Designing a nanobody against a nuclear transport factor 2 family protein

The target, a nuclear transport factor 2 family protein from Gilvimarinus: MKHWCTAVVLWLVSALAMAQHSIQVQDQVAAYNLHDADKYASYFHDDIEVYNYPDTPVTSGKGALIATTSRTFAQHEPTSEILKVIELNDKVITLERASYKVKGTRQQMDVVKIYQFQGGLIRRMTFMN

The starting nanobody: QVQLVESGGGLVQTGDSLRLSCAASGRTDDVVFFGWFRQAPGKERELVAAISRNGRSTYYADFAKGRFTISRDNAKNMLYLRMSSLKPEDTAVYYCAAIETDFGITNAEFYDYWGQGTQVTVSS

Structure prediction before any mutation:
């Protein structure tokens, strides 16, 4: 009986941990849509590394992330809608429909993002489109 | 504002090498990536290669891999594209460009600043 109760509790705890990472990704997208660069950045590790797929580094460190994100908000007024979420181990993978203001008109593109967590914060983010 | 001026284009033969240069001036501290794009007659502008402002990260279009090298001299604020094994299909106007965001680095529509272009013509 104790082994069965232990197995059920571990399973429930693991499910909650996976849902927590997905909730954090959803919350950072909400901050992104509010164009709150400091709140957005709070979901990321200080040593965040941003890549363009497969492995081209774009931005390194939270300071650089805040600076580039703030400029993106001002220049492109972006929004993102999560269309699909997959959670596997320390990763959350999203299909997102992004919208950007470019030269006075709104453009749309679908992007896959891969979020890797370390210590409850996003340590690596990769864009694929 | 960022100003970009290309040079080094010209007429060359198939198999030749050519180096394009781009002088950047103005407020380049906000630039995330510099890129080389090309546009052949009747075609859309396409990425050739991109390099981060600090020179540490590079991206190449598939047709450019193994033949073209992007590089940067930060002290002189210069961007280079060395093109080797040139083919007639490389004939295009080549543009230097700069982007201030961390996304869309392969998409011409997201680049904020553009040079005037330099013609490269590769004869058979």
């Amino acid at each position: 009986m104790k082994h069965w109760c232990t197995a059920v509790v571990l399973w429930l705890v693991s499910a909650l941990a996976m849902a927590q990472h997905s909730i954090q990704v959803q919350d950072q997208v909400a901050a992104y849509n509010l164009h709150d660069a400091d709140k957005y950045a709070s979901y990321f590790h200080d040593d965040i590394e941003v890549y363009n797929y497969p492995d081209t580094p774009v931005t390194s460190g939270k300071g650089a992330l805040i600076a580039t994100t703030s400029r993106t908000f001002a220049q492109h007024e972006p929004t993102s809608e999560i269309l699909k979420v997959i959670e596997l181990n320390d990763k959350v993978i999203t299909l997102e429909r992004a919208s950007y203001k470019v030269k006075g008109t709104r453009q749309q593109m679908d992007v896959v993002k891969i979020y890797q967590f370390q210590g409850g914060l996003i340590r690596r983010m990769t864009f694929m489109n | 504002q960022v100003q970009l001026v290309e040079s080094g284009g010209g007429l060359v033969q198939t198999g030749d090498s050519l180096r394009l240069s781009c002088a950047a001036s103005g407020r380049t501290d906000d630039v995330v990536f510099f890129g080389w794009f090309r546009q052949a007659p009747g075609k859309e502008r396409e990425l050739v290669a991109a390099i981060s402002r600090n020179g540490r990260s590079t991206y190449y279009a598939d047709f450019a891999k193994g033949r073209f090298t992007i590089s940067r001299d930060n002290a002189k604020n210069m961007l280079y594209l060395r093109m080797s094994s040139l083919k007639p299909e490389d004939t295009a106007v080549y543009y230097c460009a700069a982007i201030e965001t961390d996304f869309g680095i392969t998409n011409a529509e997201f680049y904020d600043y553009w040079g005037q272009g330099t013609q490269v013509t590769v004869s058979s």

The target site includes a largely polar helical stretch (Thr68, Arg71, Thr72, Gln75, His76) and strands bearing Asn52, Val58 and the hydrophobic side chains of Tyr100, Met109 and Phe127. All three binder CDR loops touch it, CDR3 most extensively. Numbering is sequential along each chain and follows no antibody scheme.

Every structure and effect on binding described here comes from computation, not experiment. Each round modifies the parent, the best design so far.

1. Problem: What follows from changing binder valine 32 to isoleucine and aspartate 102 to glutamate? Solution: The design ranks lower and is dropped. In the parent, Asp102 hydrogen-bonds to target Thr68, while Val32 only grazes the target. The variant has no reliable pose, so contacts cannot explain the decline.

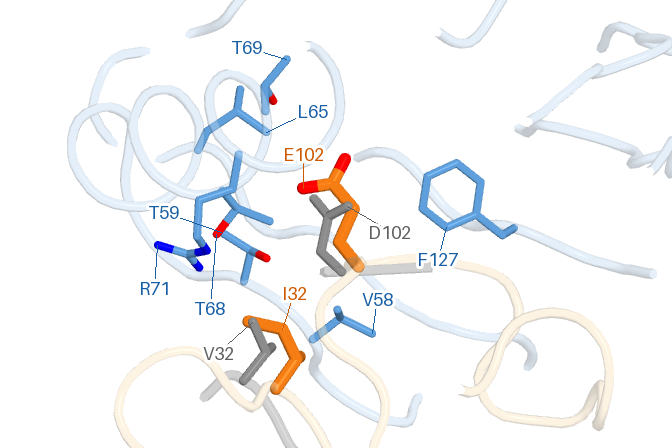
Valine 32 to isoleucine and aspartate 102 to glutamate near target Val58 and Thr68, with old side chains gray, new ones orange and target residues blue. Here and below, any dashes link polar atoms that lie close in one sampled model; the discussion ignores those that don't recur across predictions.

2. Problem: How does the binder fare with serine 57 to tyrosine and phenylalanine 103 to tryptophan? Solution: The pair is predicted to be harmful, and the parent stays. Its Ser57 hydrogen-bonds to the target's Pro57 backbone, and Phe103 rests against target Thr72, Tyr100 and Phe127. Larger side chains may fit poorly, but the variant cannot be placed with confidence.

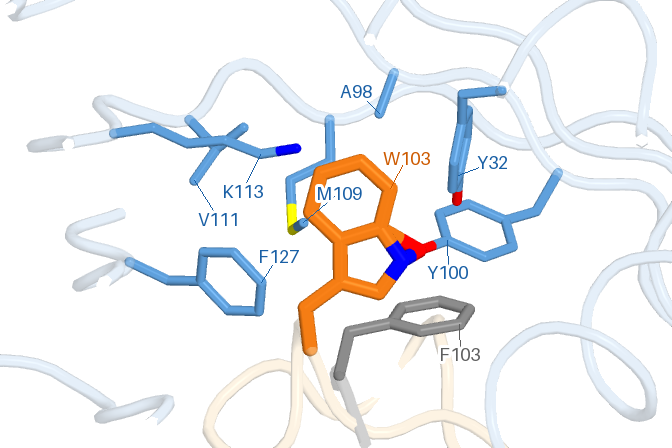
Phenylalanine 103 to tryptophan, with target Tyr100, Met109 and Phe127.

3. Problem: What do aspartate 102 to glutamate and glycine 104 to isoleucine do in CDR3? Solution: The modelled interface improves, and both substitutions carry forward. Glu102 hydrogen-bonds to target Thr69 and Thr72 instead of Thr68. Where glycine makes no lasting contact, Ile104 meets target Met109, Phe127 and Asn129, although binder Phe103 leaves Phe127. Covering this hydrophobic surface plausibly helps, but neither substitution is tested alone.

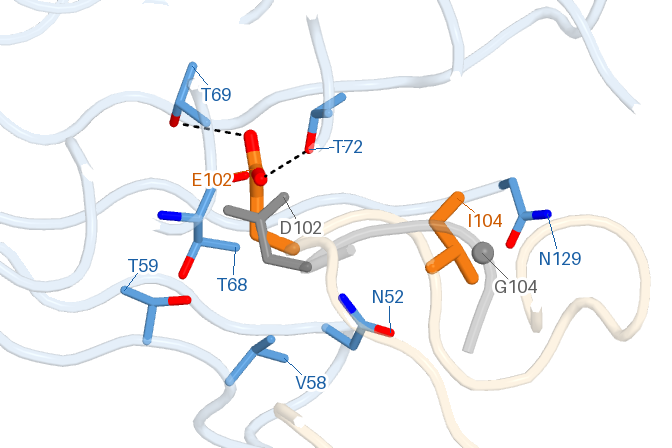
Aspartate 102 to glutamate and glycine 104 to isoleucine, with target Thr69, Thr72 and Asn129.

4. Problem: What is the effect of threonine 101 to tyrosine with phenylalanine 103 to leucine in CDR3? Solution: The modelled interaction gets weaker, so neither is kept. Both parent residues contact target Thr72, and Phe103 also reaches His76. With no dependable new pose, the cause remains open.

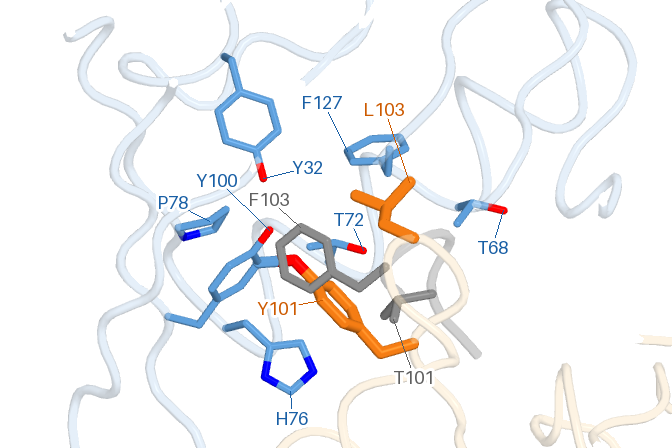
Threonine 101 to tyrosine and phenylalanine 103 to leucine, with target Thr72 and His76.

5. Problem: How does the binder respond to threonine 58 to alanine and asparagine 107 to phenylalanine? Solution: It ranks far higher and becomes the parent. Binder position 58 only brushes target Thr56 either way. Asn107 hardly reaches the target, whereas Phe107 lies against target Tyr100 and Met109. Binder Thr101 also gains hydrogen bonds to target Thr72 and His76. An aromatic ring suits those nonpolar neighbours and seems the likelier contributor, though the pairing leaves this unproven.

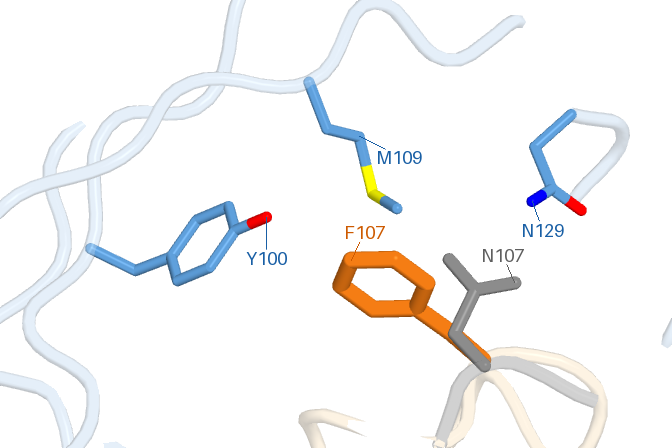
Asparagine 107 to phenylalanine, with target Tyr100, Met109 and Asn129.

6. Problem: What comes of changing binder phenylalanine 33 to tryptophan and tyrosine 59 to phenylalanine? Solution: The pair is predicted to be strongly deleterious and is discarded. Both parent rings touch target Thr56, and Phe33 also covers Val58. Added bulk or the lost hydroxyl could matter, but the pose is too uncertain to tell.

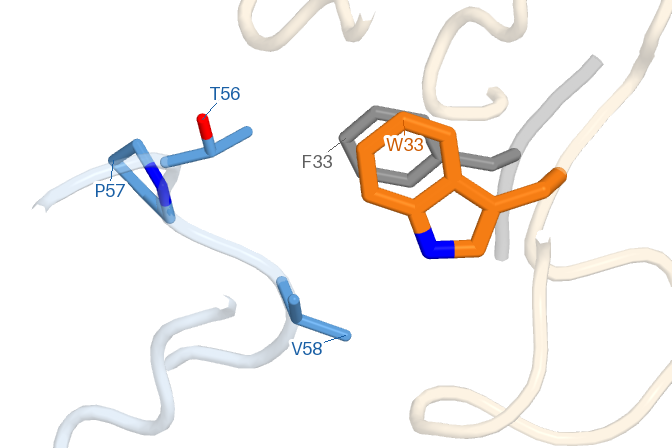
Phenylalanine 33 to tryptophan, with target Thr56, Pro57 and Val58.

7. Problem: How does CDR3 take threonine 101 to lysine and isoleucine 104 to glutamine? Solution: The modelled interface deteriorates sharply, and the parent stands. The binder adopts a different pose. Thr101 engages target Arg71, Thr72, Gln75 and His76, but Lys101 merely skims Val58, Thr59 and Thr68. Binder position 104 moves from target Phe127 to Tyr100 and Met109. A long cation may be unwelcome beside target Arg71.

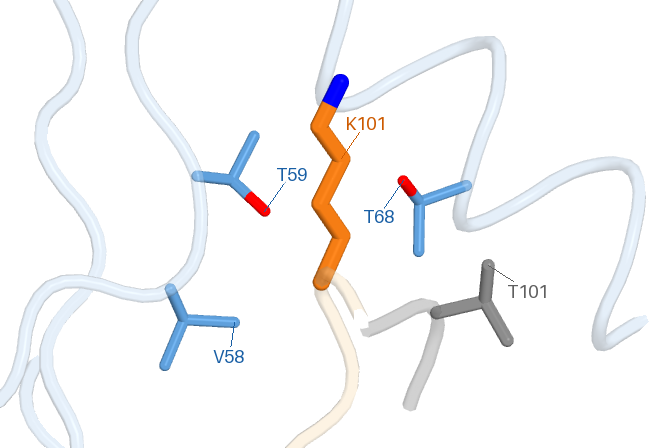
Threonine 101 to lysine, with the old binder overlaid on the new pose near target Val58, Thr59 and Thr68.

8. Problem: What results from glutamate 100 to asparagine and phenylalanine 110 to tyrosine in the binder? Solution: The pair is predicted to be neutral and is not adopted. Asn100 preserves the packing and backbone hydrogen bond with target Arg71, suggesting that the negative charge is dispensable. Tyr110, like phenylalanine, sits against target Tyr100 and Met109.

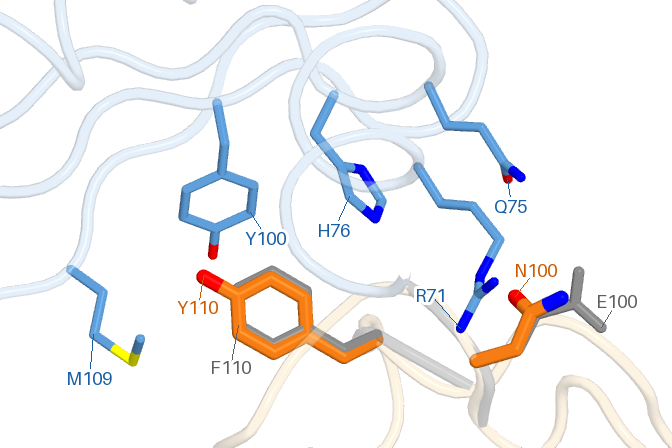
Glutamate 100 to asparagine and phenylalanine 110 to tyrosine, with target Arg71, Tyr100 and Met109.

9. Problem: Where does a binder with phenylalanine 107 to asparagine and glutamate 109 to arginine rank? Solution: It ranks far lower and is set aside. Asn107 gives up the ring's packing against target Tyr100 and Met109. Arg109 keeps a hydrogen bond to target Gln107 and adds one to Tyr100. The missing ring is a plausible cause, consistent with round 5, though the charge reversal may contribute.

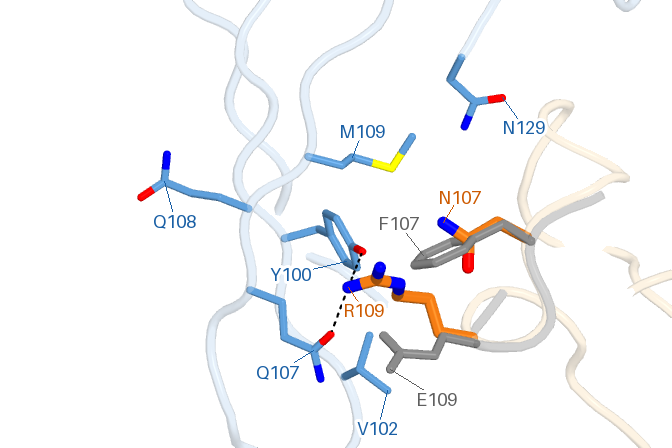
Phenylalanine 107 to asparagine and glutamate 109 to arginine, with target Tyr100, Gln107 and Met109.

10. Problem: What happens on changing binder valine 32 to tyrosine and glutamate 102 to threonine? Solution: The modelled interaction gets much weaker, so the parent remains. The new tyrosine trades packing against target Val58 for hydrogen bonds to that residue's backbone, Thr59 and Thr68. However, binder Thr102 scarcely reaches target Thr72, and binder Asp30 loses its salt bridge and other contacts with target Arg71. These losses may outweigh the new bonds.

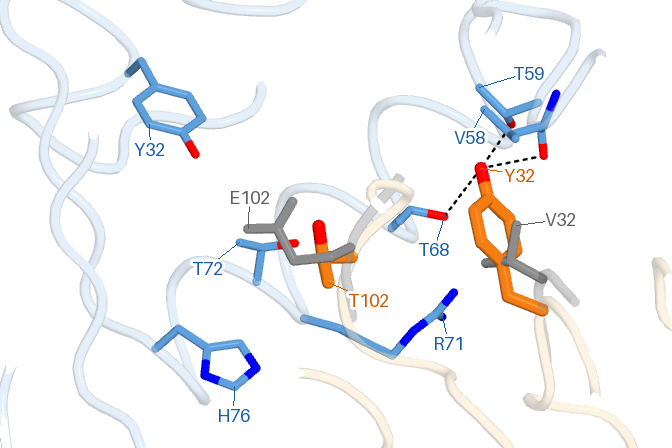
Valine 32 to tyrosine and glutamate 102 to threonine, with target Val58, Thr68, Arg71 and Thr72.

11. Problem: How do tyrosine 59 to aspartate and isoleucine 104 to aspartate affect the binder? Solution: They are predicted to be very harmful together and are rejected. Asp59 still touches target Thr56 and adds a hydrogen bond to Asn52. Asp104 hydrogen-bonds to target Asn129 but abandons Phe127. A carboxylate is costly to strip of water, so it probably suits this hydrophobic spot poorly.

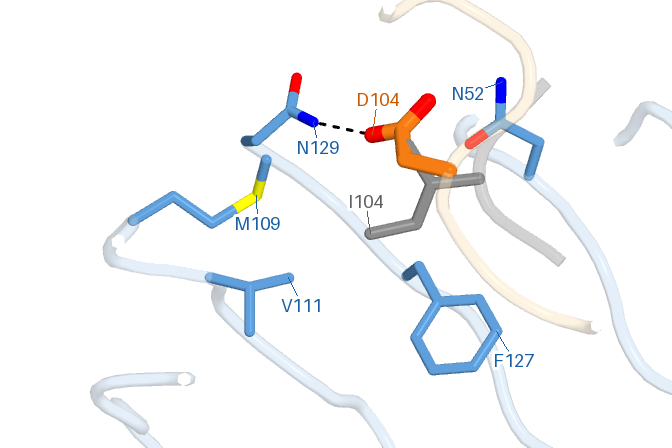
Isoleucine 104 to aspartate, with target Met109, Phe127 and Asn129.

12. Problem: What about changing binder phenylalanine 33 to leucine and isoleucine 104 to leucine? Solution: The modelled interface deteriorates greatly, and neither is retained. Leu104 reaches target Tyr100, Met109 and Val111 as well as Phe127. Leu33, though, loses target Thr56 and only grazes Val58, while binder Ser57 loses its hydrogen bond to target Pro57. A looser hold on this strand may be responsible.

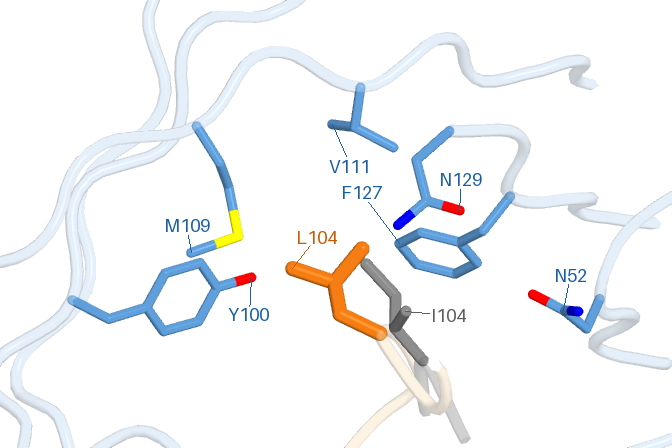
Isoleucine 104 to leucine, with target Tyr100, Met109, Val111 and Phe127.

13. Problem: How does the binder rank with serine 57 to glycine and aspartate 112 to asparagine? Solution: It ranks lower, leaving the parent in place. Gly57 lacks the hydroxyl and loses the hydrogen bond to the target's Pro57 backbone, while position 112 stays marginal beside target Gln75. Binder Ile105 also loses its backbone bond to target Asn52, and Phe107 its contact with target Tyr100, so the cost may be distributed.

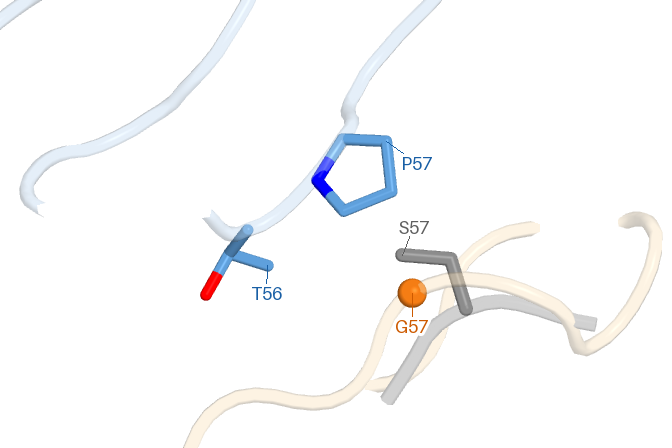
Serine 57 to glycine, with target Thr56 and Pro57.

14. Problem: What do glutamate 109 to phenylalanine and phenylalanine 110 to methionine do in CDR3? Solution: They are predicted to be harmless but bring no gain, so the parent stays. Phe109 exchanges a hydrogen bond to target Gln107 for packing against Tyr100, Gln107 and Met109. Binder Met110 keeps target Tyr100 and swaps Met109 for His76. Gains and losses appear to balance.

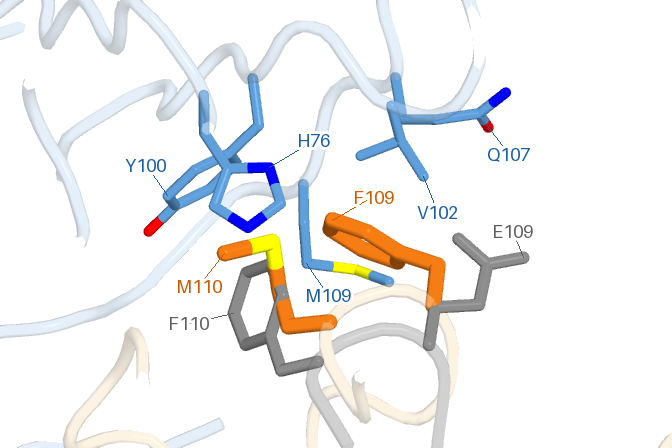
Glutamate 109 to phenylalanine and phenylalanine 110 to methionine, with target His76, Tyr100, Gln107 and Met109.

15. Problem: What follows from valine 32 to isoleucine and phenylalanine 33 to tyrosine in CDR1? Solution: The modelled interaction gets stronger, and both are kept. Ile32 maintains contact with target Val58. Tyr33 replaces packing against target Thr56 and Val58 with a hydrogen bond to the Pro57 backbone, which binder Ser57 relinquishes. Tyrosine may be the better-placed donor, although its contribution is not isolated.

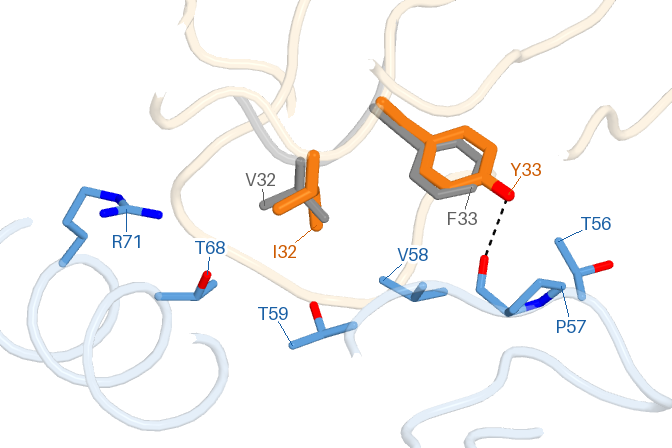
Valine 32 to isoleucine and phenylalanine 33 to tyrosine, with target Thr56, Pro57 and Val58.

The best design combines rounds 3, 5 and 15, ranks far higher than the start and has a confidently predicted interface: QVQLVESGGGLVQTGDSLRLSCAASGRTDDVIYFGWFRQAPGKERELVAAISRNGRSAYYADFAKGRFTISRDNAKNMLYLRMSSLKPEDTAVYYCAAIETEFIITFAEFYDYWGQGTQVTVSS

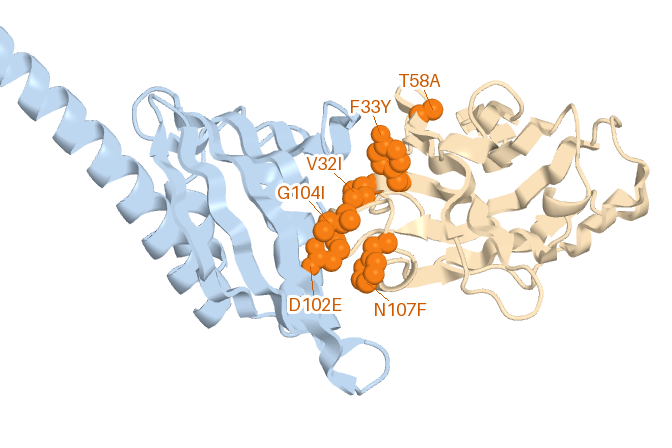
The final complex, with the target pale blue, the binder pale orange and side chains that differ from the start as orange spheres.

The predictions favor hydrophobic CDR3 side chains over the target's strands. Binder Phe103 nestles among target Val50, Val58, Leu65 and Phe127, Ile104 covers target Met109 and Phe127, and Phe107 and Phe110 share target Tyr100 and Met109. Backbone hydrogen bonds tie binder Phe103 and Ile105 to target Asn52.

Along the helix, they favor polar partners: binder Asp30 for a salt bridge with target Arg71, compact Thr101 for hydrogen bonds to target Thr72 and His76, and Glu102 against Thr72. In CDR1, they favor aliphatic Ile32 on target Val58 together with Tyr33 bonding to the target's Pro57 backbone. Binder positions 100, 109 and 110 appear more tolerant.

Because substitutions come in pairs, the cautions are inferences. The predictions disfavor small or polar residues at binder positions 104 and 107, large ones at 101, replacement of Phe103, and leucine or tryptophan at 33. Extra hydrogen bonds do not assure a higher rank when existing packing or the salt bridge is lost.